Interviewer: The target is a Dabb family protein from Alphaproteobacteria: MRASLLAGTLALASCAMSVQAEPDTEPHLTHNVFFELKDKDETAVQSLVDACYEYLAPHEGIVYFSAGPRHTDYKREVNDLNFDVALTIVFEDTAAQDAYQVTEPHLQFIEEFNENWASVRVFDSLAPSGSD

The starting nanobody, numbered sequentially, is: QVQLQESGGGLVQPGGSLRLSCAASGFTFSVLASSWVRQAPGEGREWVSVIESESGSIYYVDSVKGRFTIARDNVKNTLYLLMDSLKSDDTAVYYCAKVVLTPNGIIKIYWGQGTQVTVSS

The two are predicted to dock like this:
């Protein structure tokens, strides 16, 4: 039994090494969405922002979530002004985004709000998760 | 002109099976997701199943898991819903719905006309 503890210690060390396996090996997916609205009044803009938080923020696999109106004070030549609401979601991986796309809250969000969307531009990018 | 036409509905006994089809035509833009939505008399619409076009990720509402199967045939431009072990609670009008991205960057949902499914002894 005490000789088994030494063998168990080596097995525990092996298990400890395997427990260190890679919680952060997948790159994060940054999903940026820019909405241009048909009706741009303040109530419509705020309703879409609120809906982003109500319908979209509760999804699994989200590392970071932000939605808000365009900041109108920034008008440099490189600033794209052709949107009214921006949504940024960082998913822990592409599988989390793929699952998000088919959820009932996401589809209900589209169904309820799409009639006021003049355009939607989506930009998806991969970023290191910090465990390179 | 974009059209979605459902077929394959009908009257069936409990425990029976049906295969719904949705033929799509006139789409000149990207389909992001394809789905089946049902509406029973006096009730709201319920998303039954969804398939995302790019990843192939699939959703089913809990009440149909293990009984219904969504499938697509991209060559025939047809979406299917295979319904097995049908129950009276599955009685509804079934709609095909597609989420699309138009060339202008507009997201829209297109709806078919619906096909009636009635499960009755």
């Amino acid at each position: 039994m005490r000789a088994s503890l030494l063998a168990g210690t080596l097995a525990l060390a092996s298990c400890a090494m395997s427990v260190q396996a890679e919680p952060d090996t997948e790159p994060h997916l940054t999903h940026n969405v820019f909405f241009e609205l048909k009706d741009k009044d303040e109530t419509a803009v705020q309703s879409l922002v609120d809906a982003c938080y109500e319908y979209l923020a509760p999804h699994e696999g989200i590392v970071y979530f932000s939605a808000g109106p365009r900041h109108t004070d920034y008008k440099r030549e490189v600033n794209d002004l052709n949107f009214d609401v921006a949504l940024t979601i960082v998913f822990e991986d592409t599988a989390a985004q793929d699952a998000y796309q088919v959820t009932e809250p996401h589809l209900q969000f589209i169904e309820e709000f799409n009639e006021n969307w003049a355009s939607v531009r989506v930009f998806d990018s991969l970023a290191p998760s910090g465990s390179d | 002109q974009v059209q979605l036409q459902e077929s394959g509905g009908g009257l069936v006994q409990p425990g029976g099976s049906l295969r719904l089809s949705c033929a799509a035509s006139g789409f000149t833009f990207s389909v992001l997701a394809s789905s089946w939505v049902r509406q029973a008399p006096g009730e709201g619409r319920e998303w039954v199943s969804v398939i995302e076009s790019e990843s192939g990720s699939i959703y089913y509402v809990d009440s149909v898991k293990g009984r219904f199967t969504i499938a697509r045939d991209n060559v025939k431009n047809t979406l299917y819903l295979l319904m097995d072990s049908l129950k009276s609670d599955d009685t509804a009008v079934y709609y095909c719905a597609k989420v699309v991205l138009t060339p202008n960057g507009i997201i829209k949902i297109y709806w078919g006309q619906g096909t009636q499914v009635t499960v009755s002894s």

Designer: All structures and outcomes here are computed predictions, untested by experiment.

Interviewer: If the binder takes K to R at position 108, in CDR3, does binding suffer?

Designer: No, predicted binding holds steady, and the starting design stays the baseline. The positive charge is conserved, and neither version has a reliable placement on the target.

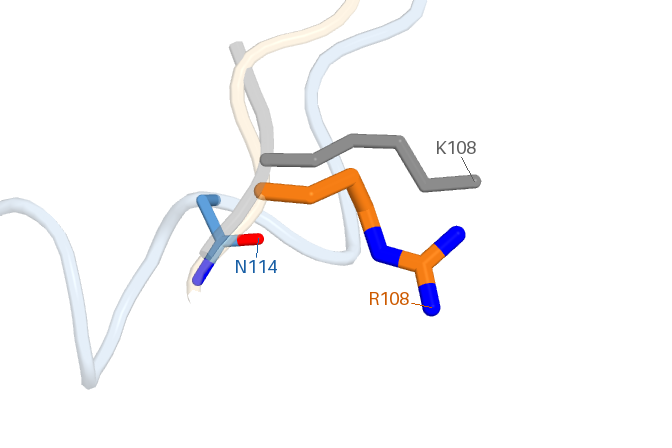
K to R at position 108 near target N114, with the old side chain gray, the new orange and the target blue. The close-ups each come from a single predicted structure, whose polar contacts are dashed; only those that persist from model to model count as bonds in the text.

Interviewer: With V to F at 50, E to V at 52 and G to Y at 105, does it bind less or more avidly?

Designer: Less avidly, by prediction. CDR2 and CDR3 each gain an aromatic ring and CDR2 loses a charge, but there are no dependable contacts to explain the drop.

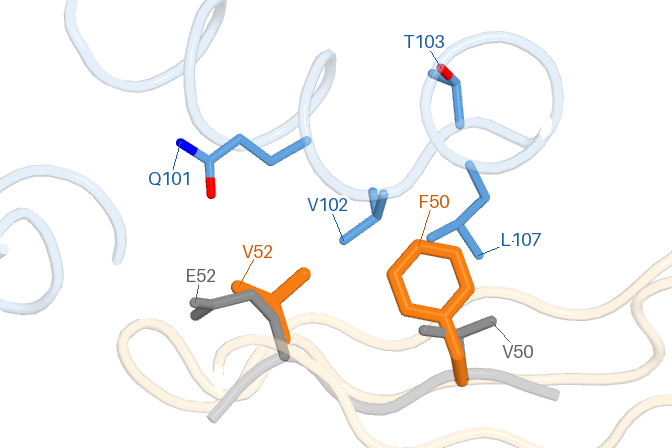
V to F at 50 and E to V at 52, with target Q101, V102 and L107.

Interviewer: Do V to L at 50 and E to W at 52 push affinity up or down?

Designer: Down, in the model. These larger, hydrophobic CDR2 side chains leave the binder's placement unresolved.

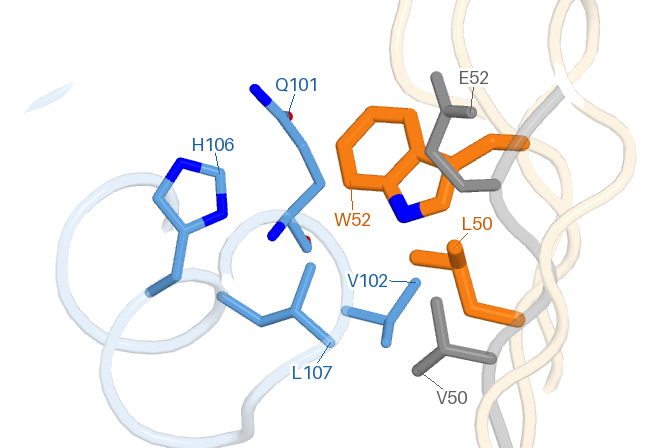
V to L at 50 and E to W at 52, with target Q101, V102, H106 and L107.

Interviewer: Would I to T at 109 hurt binding?

Designer: Yes, predicted binding suffers. Threonine is smaller and more polar, so this CDR3 position may prefer a hydrophobic side chain, though no trustworthy contacts confirm that here.

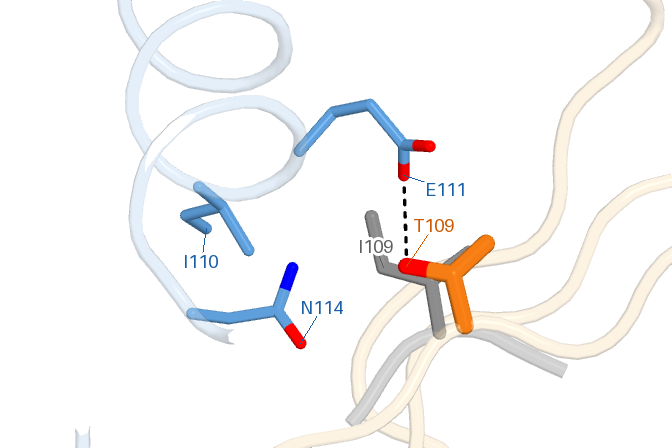
I to T at 109, with target I110, E111 and N114.

Interviewer: Is binding weaker or stronger with S to F at 57?

Designer: It is predicted to be about equal, so serine stays. A large ring at this CDR2 position does not settle where the binder sits.

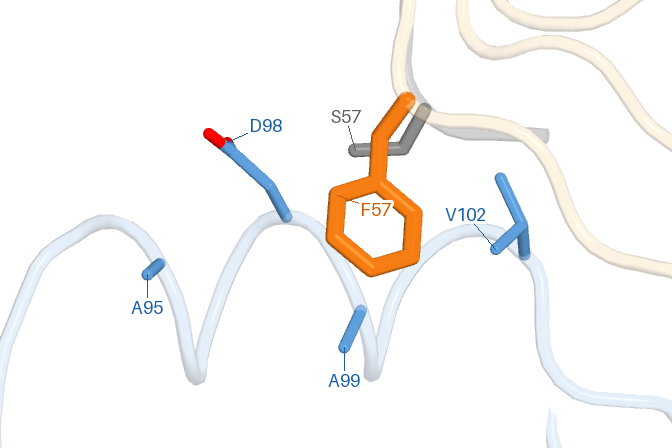
S to F at 57, with target D98, A99 and V102.

Interviewer: Which way do G to H at 105 and I to K at 109 move affinity?

Designer: Down, as computed. CDR3 loses a flexible glycine and trades a hydrophobe for a charge. With the pose uncertain, either could be responsible.

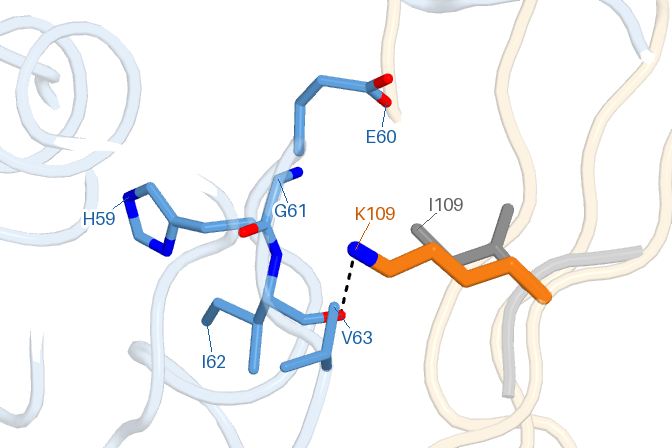
I to K at 109, with the old binder laid onto the new pose near target H59 to V63.

Interviewer: Does binding suffer with V to M at 50 and S to L at 57?

Designer: Yes, it is expected to. Both put longer nonpolar side chains into CDR2, yet no convincing interface emerges.

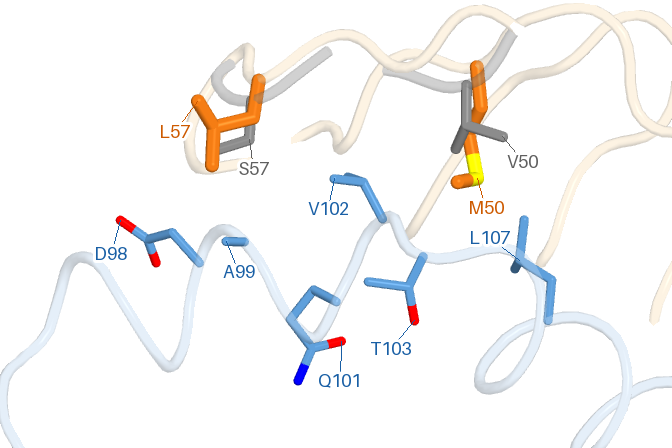
V to M at 50 and S to L at 57, with target D98, V102 and L107.

Interviewer: Take S to N at 55, S to R at 57 and I to H at 109. Less avid than the baseline, or more?

Designer: Less, the model says, again without a clear pose. Two CDR2 serines grow, and the loss of I109 is a plausible culprit, since replacing it alone with threonine also hurts.

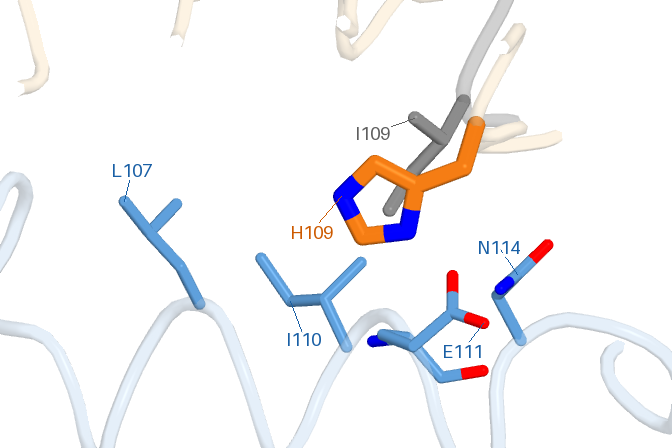
I to H at 109, with target L107, I110, E111 and N114.

Interviewer: What is your view of S to R at 55 with V to S at 99, up or down?

Designer: Predicted affinity goes down. CDR2 gains a positive charge and CDR3 loses a small hydrophobe, but the placement is too uncertain to say which matters.

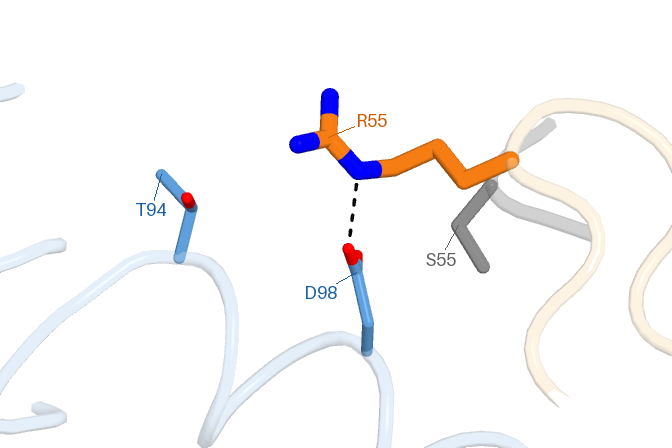
S to R at 55, with target T94 and D98.

Interviewer: Would V to T at 50, E to L at 52 and S to E at 57 cost any binding?

Designer: Yes, by prediction, so the baseline is still the starting design. The negative charge moves along CDR2 and position 50 turns polar, with no firm contacts to interpret.

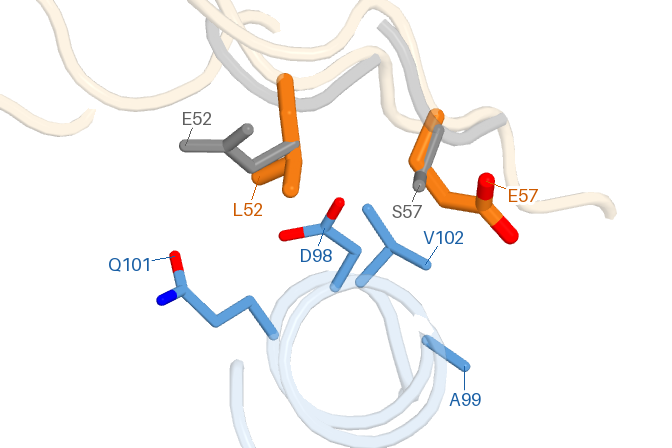
E to L at 52 and S to E at 57, with target D98, A99, Q101 and V102.

Interviewer: With E to D at 52 and S to A at 57, does it bind less or more avidly?

Designer: Far more avidly in the prediction, and this becomes the baseline. The binder now has a well-defined pose against a helical stretch of the target. Its A57 rests on target D98 and V102, while its D52 grazes Q101 and V102. Aspartate keeps the charge on a shorter side chain, and alanine drops a hydroxyl, so the trimmed CDR2 may fit more closely around the nonpolar V102. Neither substitution can take the credit alone.

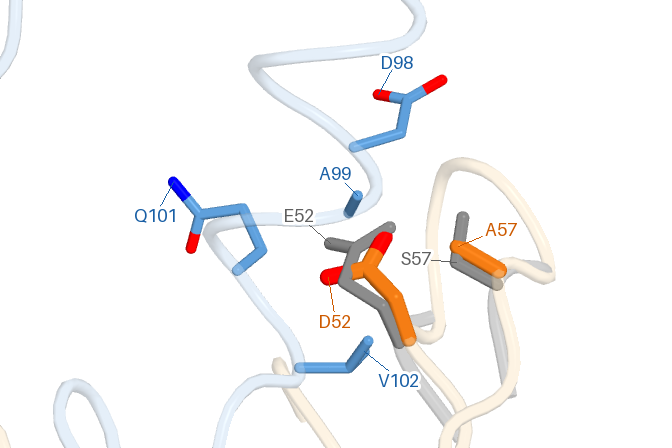
E to D at 52 and S to A at 57, with target D98, A99, Q101 and V102.

Interviewer: Does A to T at 33, in CDR1, raise or lower affinity?

Designer: It raises predicted affinity and joins the baseline. Alanine makes no consistent target contact, whereas threonine just reaches target Q101 and L107. Its hydroxyl and methyl group may suit that mixed polar and nonpolar patch, although the contact is light.

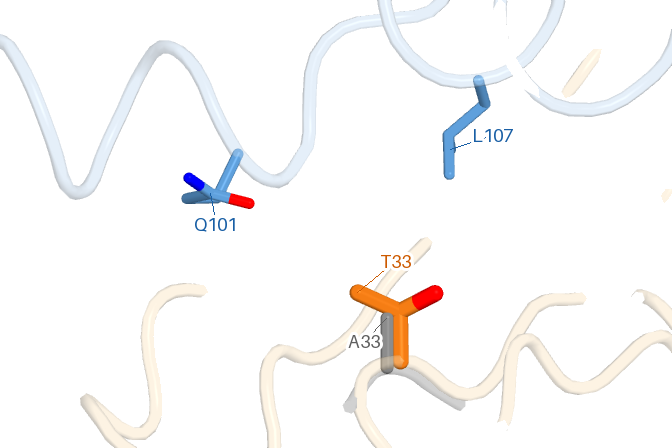
A to T at 33, with target Q101 and L107.

Interviewer: If V to T at 50, D to E at 52 and I to T at 109 are made, does binding suffer?

Designer: Yes, predicted binding falls sharply and the pose is no longer reliable, so the baseline stands. There, binder V50 lies against target V102 and L107, D52 brushes Q101 and V102, and I109 sits against I110 and E111. The threonines probably weaken two hydrophobic contacts, and the longer glutamate may crowd its site, but their shares cannot be separated.

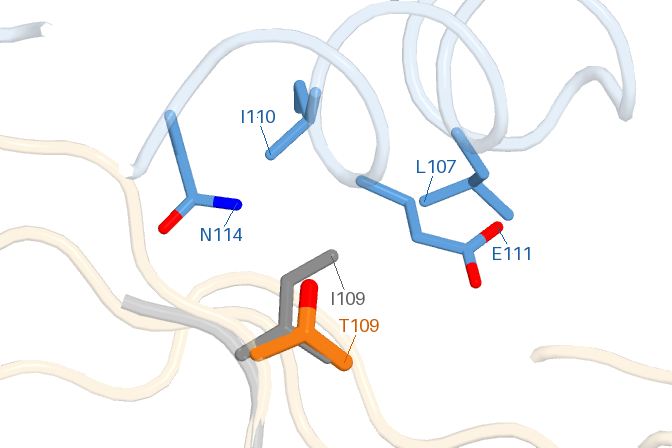
I to T at 109, with the variant laid onto the earlier design's pose near target L107, I110, E111 and N114.

Interviewer: Is binding looser or tighter with A to E at 57 and L to M at 101?

Designer: Tighter, as modelled, and both carry forward. Binder E57 keeps alanine's contacts with target D98 and V102 and adds A99, though it brings a negative charge close to that of D98. In CDR3, M101 lightly touches target V120, where leucine has no lasting contact. The added packing may outweigh the repulsion, or methionine may supply the gain.

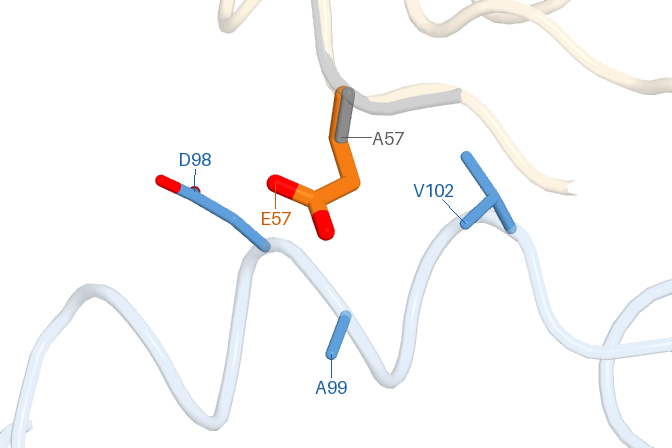
A to E at 57, with target D98, A99 and V102.

Interviewer: Do F to D at 29, T to S at 102 and N to E at 104 push affinity up or down?

Designer: Up, by prediction, and all three enter the baseline. The contacts do not explain it. Binder positions 29 in CDR1 and 102 in CDR3 have no stable target contact before or after, and 104 only skims target S119 either way. Binder V99 even loses its packing against target I110.

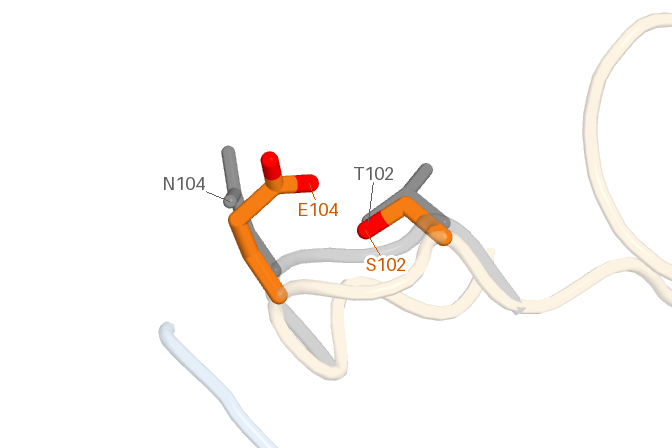
N to E at 104 and T to S at 102, with no target residue close enough to draw.

Interviewer: Which design is best overall?

Designer: This last baseline, predicted to bind far better than the start: QVQLQESGGGLVQPGGSLRLSCAASGFTDSVLTSSWVRQAPGEGREWVSVIDSESGEIYYVDSVKGRFTIARDNVKNTLYLLMDSLKSDDTAVYYCAKVVMSPEGIIKIYWGQGTQVTVSS

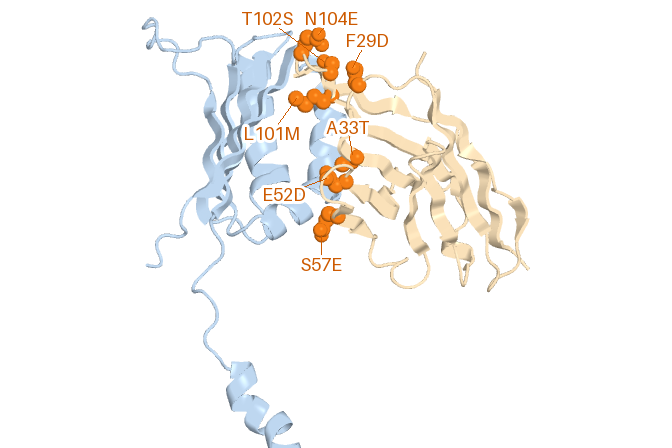
The final complex, with the target pale blue, the binder pale orange and side chains that differ from the start as orange spheres.

Interviewer: What does this target want from a binder?

Designer: The predictions favor hydrophobic and aromatic cover for its helical face. Binder V50 and Y59 meet target V102, V50 and W47 meet L107, and I109 meets I110. Target E111 packs against binder I109 and W111 and forms a salt bridge with framework R45. Binder I107 lies on target W117 and V120, while G105 makes a backbone hydrogen bond to V120 in a strand.

In the binder they also favor T33 and a short D52, with S55 and E57 against target D98, though D52 and E57 are only judged alongside other substitutions. They argue against polar replacements for I109 and larger or polar ones for V50. Every such variant fares worse, although position 50 never changes alone.